Researcher: The target is a helix-turn-helix domain-containing protein from Corynebacterium.

Target sequence: MTDLLTEEELAQELRRSRRTVQRWRLQGKELPCHMKVGNSIFYRRDDVDTWFDEQVKKFREIKYAD

Starting binder: DEEDEEEEINRADRYMFIIYNAYEDPEDEEDYEIAFETIEEYGKIILDIIDELLENADPENARLLRNMRKDVKEILKKVEKKQ

Predicted structure:
């Protein structure tokens, strides 16, 4: 069974306020794919992990590639 | 082991990403508070990881690690001044 994260839990992993993550989602900025269940927003663990891996790879290539 | 070293470098990369994200663009007062705490805590951790990895790093990895170390030290210095 894949665990789901609330938007607050995602914010904790990103080390950002929940308000900032919510703002990013509404602005369409890069975040993991989300799901709506009723009025609640959730993120799948697999989607968050994949997104993080991709962001970290891009970060290293941009910042430290020579 | 080579797989263990690569995993540790990836862990360092993750800390670097989080520190830069926290440092570069706090968007509200809570972000500033979280960034301050994150940079101090994770900054110390990643410096220890980097120093340990540098003991046996090959030249390419050593160059990467020294660049990361320089950046972390610079960020920590700037955060300290904002206190």
């Amino acid at each position: 069974m894949t665990d789901l994260l609330t938007e607050e839990e995602l914010a904790q992993e990103l080390r950002r306020s929940r308000r900032t993550v919510q703002r990013w989602r509404l602005q369409g900025k890069e975040l993991p794919c989300h799901m709506k269940v009723g009025n609640s927003i959730f993120y799948r663990r697999d989607d968050v992990d994949t997104w993080f891996d991709e962001q970290v790879k891009k970060f290293r290539e941009i910042k430290y590639a020579d | 082991d080579e797989e263990d070293e690569e995993e540790e470098i990836n862990r360092a990369d993750r800390y670097m990403f989080i520190i830069y994200n926290a440092y570069e663009d706090p968007e509200d007062e809570e972000d500033y508070e979280i960034a301050f705490e994150t940079i101090e805590e994770y900054g110390k951790i990643i410096l220890d990881i980097i120093d340990e990895l540098l003991e046996n790093a090959d030249p390419e990895n050593a160059r990467l690690l020294r660049n990361m170390r320089k950046d972390v030290k610079e960020i920590l210095k700037k955060v300290e001044k904002k206190q």

Modeller: All structures and effects on binding here are computed estimates, untested by experiment.

Researcher: The first variant is D31L. The binder's loop residue Asp31 forms a salt bridge with target Arg16 and hydrogen-bonds to Ser17 and Thr20.

Modeller: By the model, it is less likely to bind than the starting design, so it is dropped. No reliable pose emerges. Leucine can make none of those polar bonds, which probably explains the loss.

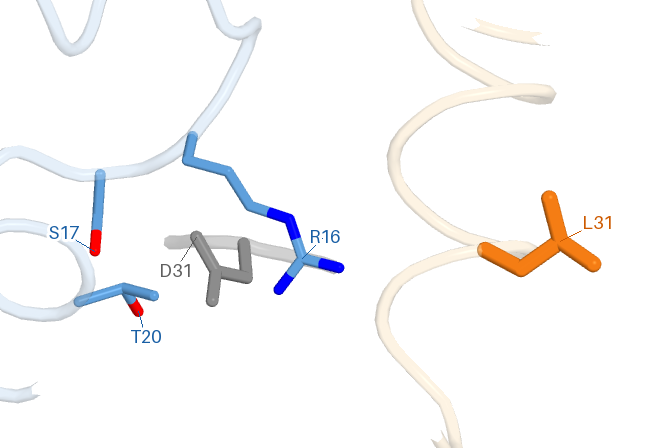
D31L overlaid on the earlier pose near target Arg16, Ser17 and Thr20, with the old side chain gray, the new orange and target residues blue. The close-ups each come from a single predicted structure, whose polar contacts are dashed; the description keeps to bonds found in a majority of the models.

Researcher: What about N21E+D25L+I34E? Binder Asn21 and Asp25 hydrogen-bond to target Arg16, while Ile34 in helix 2 rests against the target's Arg15–Ser17 loop.

Modeller: Binding is predicted to be less likely, and the binder's placement is uncertain. Adding acids near arginines is apparently not enough, though no single replacement can be blamed.

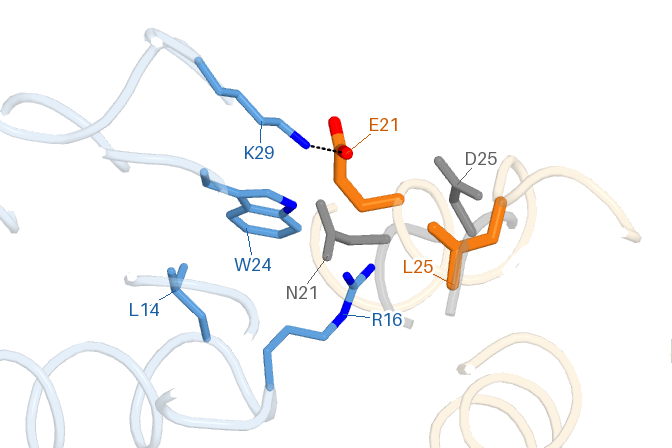
N21E+D25L with target Leu14, Arg16, Trp24 and Lys29.

Researcher: And T38E? Thr38, in the binder's helix 2, lies against target Arg15 and hydrogen-bonds to it.

Modeller: The model makes this much less likely to bind and finds no dependable pose. Glutamate could pair with arginine in principle, but may be too long for a spot that suits threonine's short reach.

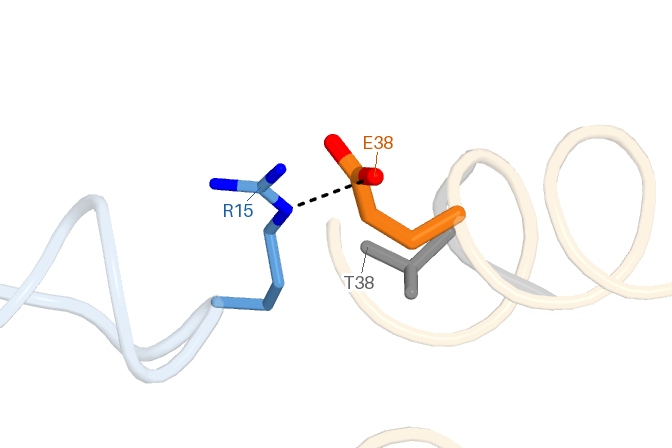
T38E beside target Arg15.

Researcher: Next is I34L+T38V+M68L. Besides the binder's two loop-facing positions, this changes Met68 in helix 3, which touches target Tyr64.

Modeller: It is less likely to bind, by the model, and the starting design remains the current lead. Leu34 loses target Ser17, Val38 cannot hydrogen-bond to Arg15, and Leu68 no longer holds Tyr64. Any of these could contribute.

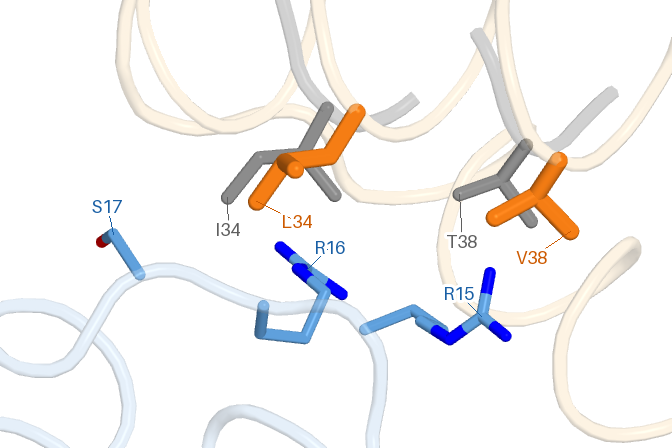
I34L+T38V against target Arg15, Arg16 and Ser17.

Researcher: How does R14N+M16S+E30V fare? In the binder's helix 1, Arg14 leans on target Phe52 and Val56, and Met16 on Phe59 and Tyr64. Binder Glu30 touches target Ser17.

Modeller: It comes out far less likely to bind, with no trustworthy modelled pose. Shorter polar side chains at 14 and 16 would plausibly leave the target's hydrophobic face uncovered, though Val30 may also matter.

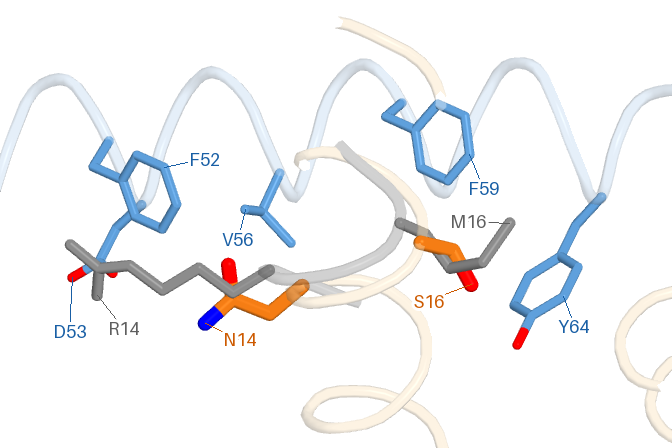
R14N+M16S with target Phe52, Asp53, Val56, Phe59 and Tyr64.

Researcher: Consider D31L+I34F, replacing the binder's Asp31 and Ile34 where they meet the target loop around Arg16.

Modeller: The predicted chance of binding falls sharply, again without a settled pose. The drop exceeds that of D31L alone, suggesting phenylalanine adds a cost in this setting.

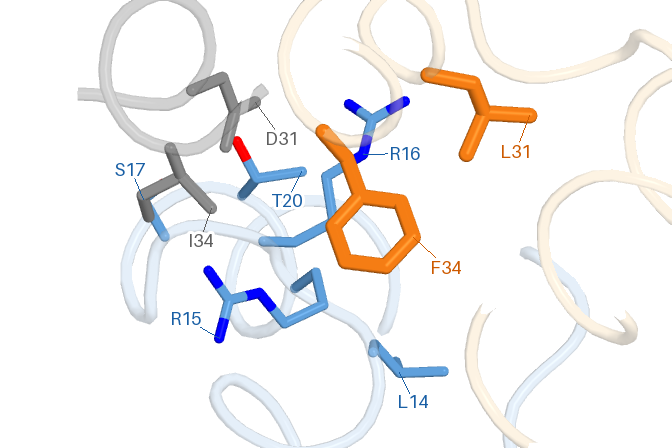
D31L+I34F overlaid on the earlier pose, with target Leu14 through Ser17 and Thr20.

Researcher: What about F17Y+D31N? Binder Phe17 sits in helix 1 against target Phe52, Gln55, Val56 and Phe59, and Asp31 has its salt bridge and hydrogen bonds.

Modeller: This variant is more likely to bind, by the model, and becomes the current lead. Tyr17 keeps all four neighbours. Asn31 gives up the salt bridge but still hydrogen-bonds to target Thr20 and the Ser17 backbone, which leucine cannot do. Hydrogen bonding may therefore matter more than charge at 31, although the gain belongs to the pair.

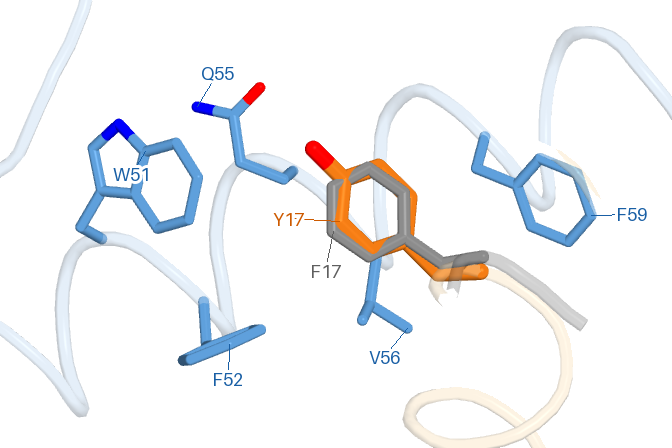
F17Y among target Trp51, Phe52, Gln55, Val56 and Phe59.

Researcher: Then D13L. Asp13, in the binder's helix 1, touches target Val56 and forms a salt bridge with Arg60.

Modeller: The model rates it much more likely to bind, making it the current lead. Leu13 nestles against target Phe59, Tyr64 and Arg60, while binder Glu6 takes over the salt bridge. The likely benefit is covering an aromatic patch with a nonpolar side chain while Arg60 still has an acidic partner.

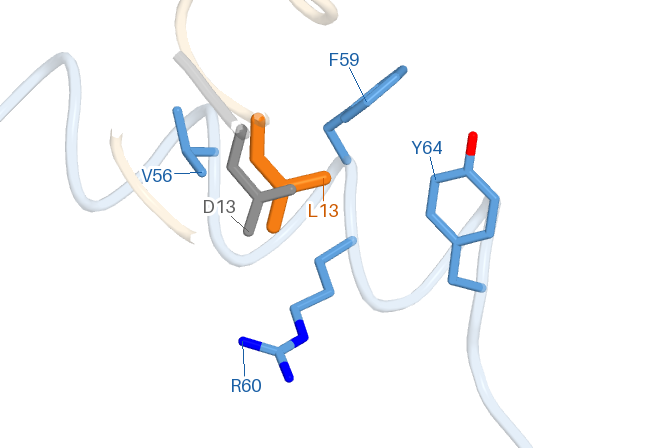
D13L with target Val56, Phe59, Arg60 and Tyr64.

Researcher: What does T38V do alone? Binder Thr38 still touches and hydrogen-bonds to target Arg15.

Modeller: Binding becomes far less likely in the prediction, so threonine stays. Valine has nearly the same shape and still touches Arg15, but has a methyl in place of the hydroxyl. That points to the hydrogen bond as the important feature.

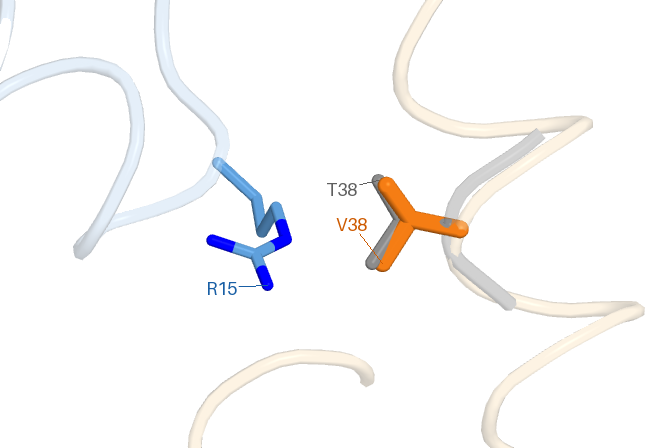
T38V beside target Arg15.

Researcher: Next, L13I+N21Q+N31V. Binder Leu13 covers target Phe59, Arg60 and Tyr64. Asn21 has a backbone hydrogen bond to target Arg16, and Asn31 bonds to Ser17 and Thr20.

Modeller: Compared with the current lead, it is predicted less likely to bind. Ile13 trades target Tyr64 for Val56, Gln21 moves to Trp24, and Val31 merely touches Arg16. The missing hydrogen bonds and the lost aromatic contact are both plausible causes.

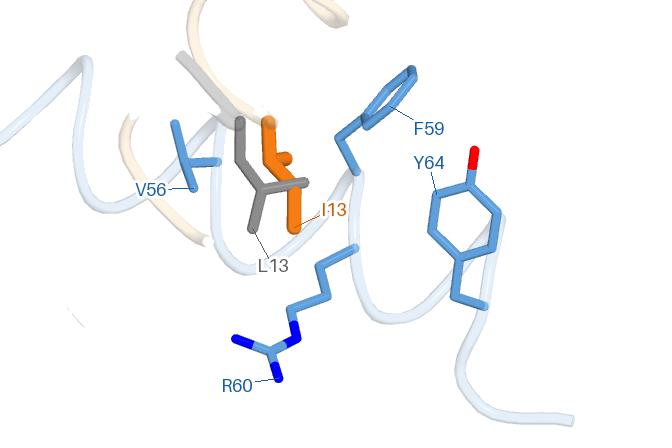
L13I with target Val56, Phe59, Arg60 and Tyr64.

Researcher: And D28E+E30D+I34V? In the binder's loop, Asp28 bonds to target Thr20 and Arg23, and Glu30 touches Ser17. Binder Ile34 meets target Arg15 and Ser17.

Modeller: The model finds it less likely to bind. Asp30 gains hydrogen bonds to target Ser17, but Glu28 and Val34 make no lasting contact, and binder Asn31 loses its bonds. Side-chain length seems to matter here even when charge is preserved.

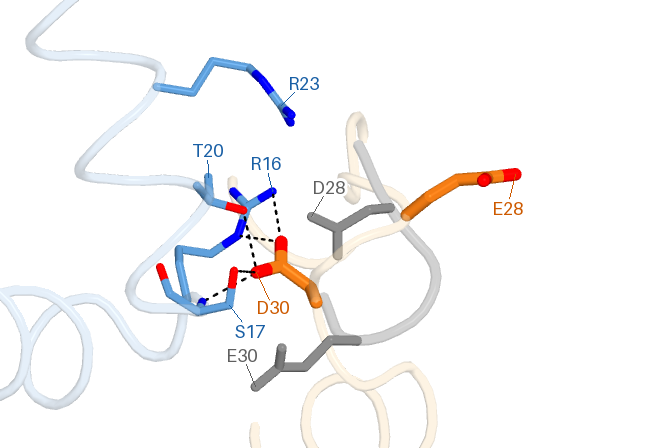
D28E+E30D near target Arg16, Ser17, Thr20 and Arg23.

Researcher: What about Y20T+I34Y+R63K? Binder Tyr20 lies against target Phe59 and Lys63, Ile34 against Arg15 and Ser17, and the binder's Arg63 has no stable target contact.

Modeller: Together they make binding more likely, by the model, and this becomes the current lead. Binder Thr20 keeps target Phe59, and binder Lys63 stays off the interface. Tyr34 lies against target Arg15 and Arg16 and hydrogen-bonds to Arg15. Its hydroxyl offers something phenylalanine lacks, an appealing explanation, but neither ring appears as a lone replacement.

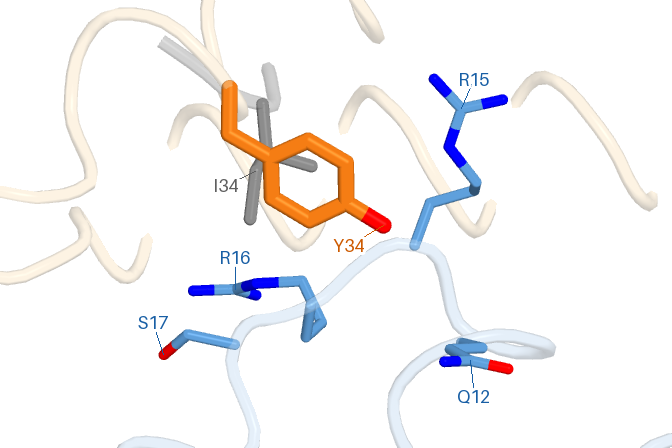
I34Y with target Gln12, Arg15, Arg16 and Ser17.

Researcher: Now D25S+N67S. Binder Asp25 has a salt bridge with target Arg23, a hydrogen bond to Trp24 and a backbone bond to Arg16. Asn67, in helix 3, touches target Tyr64.

Modeller: This is much less likely to bind, the model suggests. Ser67 still touches Tyr64, but Ser25 retains only the backbone bond, so the missing carboxylate is the likelier cause.

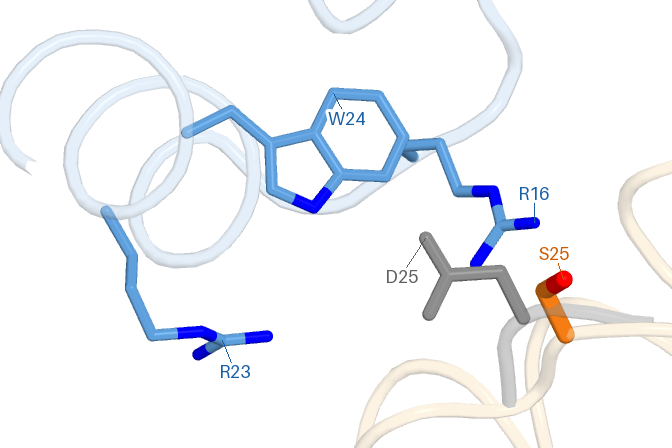
D25S near target Arg16, Arg23 and Trp24.

Researcher: How about Y17F+P26S? Binder Tyr17 meets target Phe52, Gln55, Val56 and Phe59, while Pro26 only grazes Arg16 and Arg23.

Modeller: Predicted binding is less likely. Phe17 exchanges target Val56 for Trp51, Ser26 has no regular partner, and binder Asn21 loses a hydrogen bond to Arg16. Tyrosine may seat better, or proline's rigidity may help shape the binder's loop.

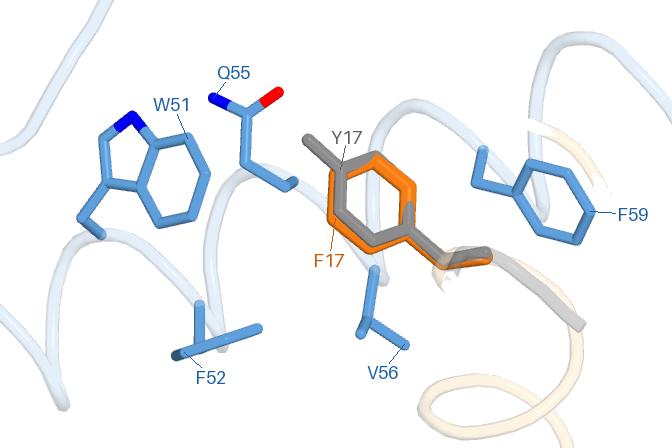
Y17F among target Trp51, Phe52, Gln55, Val56 and Phe59.

Researcher: And D25N+N67E? These again replace binder Asp25, bonded to target Arg16, Arg23 and Trp24, and Asn67 beside target Tyr64.

Modeller: It too is less likely to bind, by the model. Glu67 keeps Tyr64, whereas Asn25 only brushes Arg16. Both neutral replacements at 25 lose Arg23 and Trp24, which suggests a need for the charge, though position 67 changes each time.

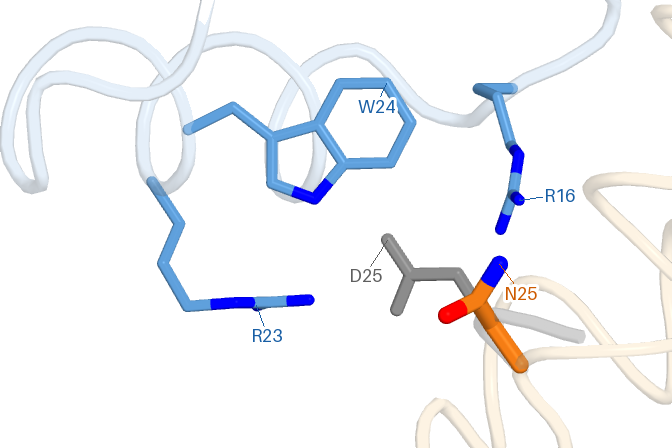
D25N near target Arg16, Arg23 and Trp24.

Researcher: Next is L13A+A22R+T38G. Binder Leu13 covers target Phe59, Arg60 and Tyr64, Ala22 touches Arg16, and Thr38 bonds to Arg15.

Modeller: The modelled likelihood of binding drops steeply. Ala13 reaches only Arg60, and Gly38 loses Arg15. Arg22 hydrogen-bonds to the target's Arg15 backbone but brings positive charge to an already basic loop. Stripping two useful side chains probably outweighs that bond.

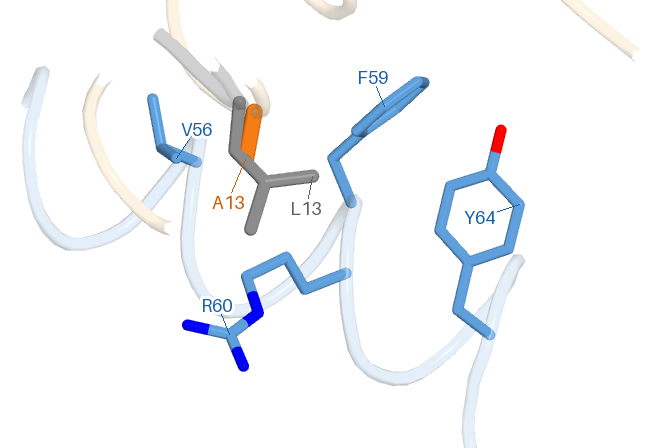
L13A with target Val56, Phe59, Arg60 and Tyr64.

Researcher: What of M16R+Y17H+E30D? Binder Met16 and Tyr17 cover the target's aromatic face from Phe52 to Tyr64, and Glu30 now just skims target Arg19.

Modeller: The variant is far less likely to bind in the model, which cannot place it with confidence. A charged arginine and a smaller, more polar ring probably suit that face poorly, though their effects cannot be separated from Asp30's.

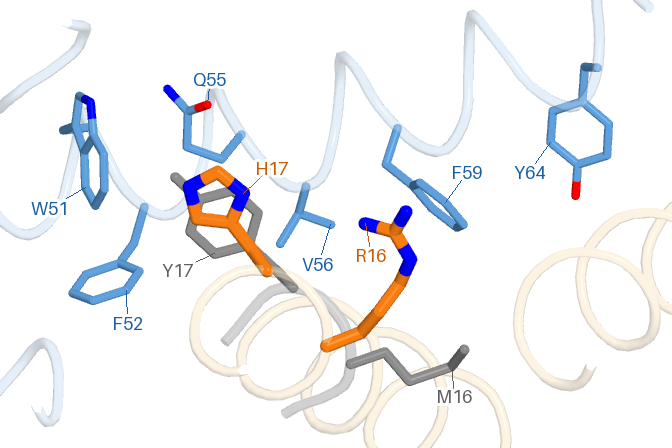
M16R+Y17H with target Trp51, Phe52, Gln55, Val56, Phe59 and Tyr64.

Researcher: And E24H? Glu24, at the end of the binder's helix 1, forms a salt bridge with target Lys63.

Modeller: That makes binding less likely, as predicted against the current lead. His24 finds no stable partner, and binder Asn21 loses contacts with target Arg16 and Trp24. A mostly neutral histidine presumably cannot stand in for the acid.

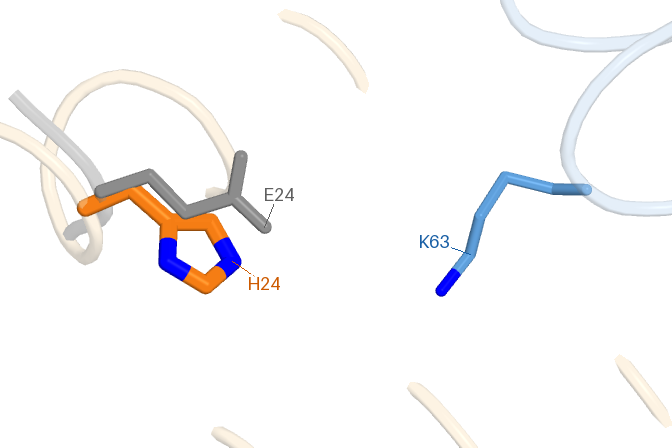
E24H beside target Lys63.

Researcher: What about L13F+L64I? Binder Leu13 meets target Phe59, Arg60 and Tyr64, and binder Leu64 in helix 3 also touches Tyr64.

Modeller: It is about as likely to bind, by the model, so the current lead stays. Phe13 keeps the same neighbours, while Ile64 and binder Met16 lose target Tyr64. Position 13 seems to accept another large nonpolar residue, though opposing effects could be cancelling.

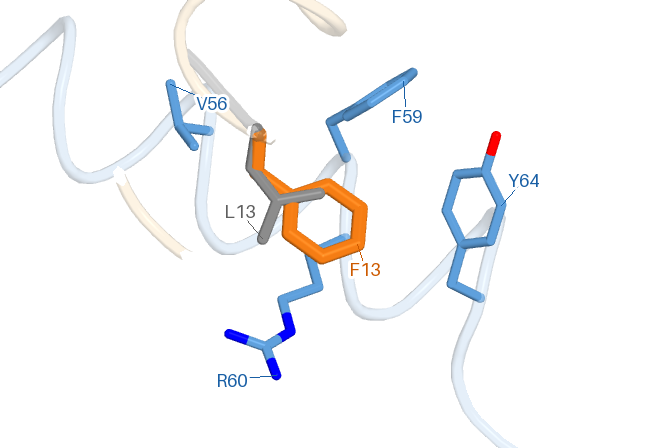
L13F with target Val56, Phe59, Arg60 and Tyr64.

Researcher: Which design is best overall?

Modeller: The one carrying D13L+F17Y+Y20T+D31N+I34Y+R63K. By the model, it is far more likely to bind than the starting design, and its interface is confidently predicted.

Final binder: DEEDEEEEINRALRYMYIITNAYEDPEDEENYEYAFETIEEYGKIILDIIDELLENADPENAKLLRNMRKDVKEILKKVEKKQ

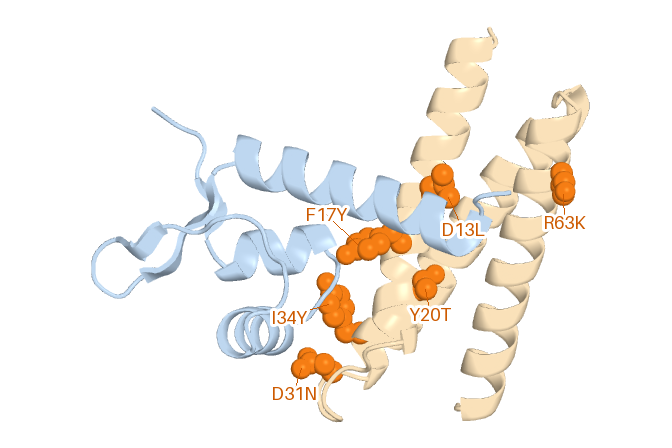
The final complex, with the target pale blue, the binder pale orange and side chains that differ from the start as orange spheres.

Researcher: What does this target want from a binder?

Modeller: The predictions favor nonpolar cover for the target's Phe52, Val56, Phe59 and Tyr64. That means leucine or perhaps phenylalanine at binder position 13, methionine at 16 and tyrosine at 17, supported by Leu64 and Met68.

Around the target's Arg15–Ser17 loop, they favor well-placed polar groups, most clearly the hydroxyl of binder Thr38, alongside Asn21, Asn31 and Tyr34. Binder acids belong where they reach a basic target residue: Glu6 to Arg60, Glu24 to Lys63 and Asp25 to Arg23.

They disfavor small or charged replacements at binder positions 13, 16 and 17, aliphatic residues at 31, neutralizing 24 or 25, and trading Thr38 for valine or a longer acid. The evidence is firmest at 13, 24, 31 and 38, where single replacements isolate the effect.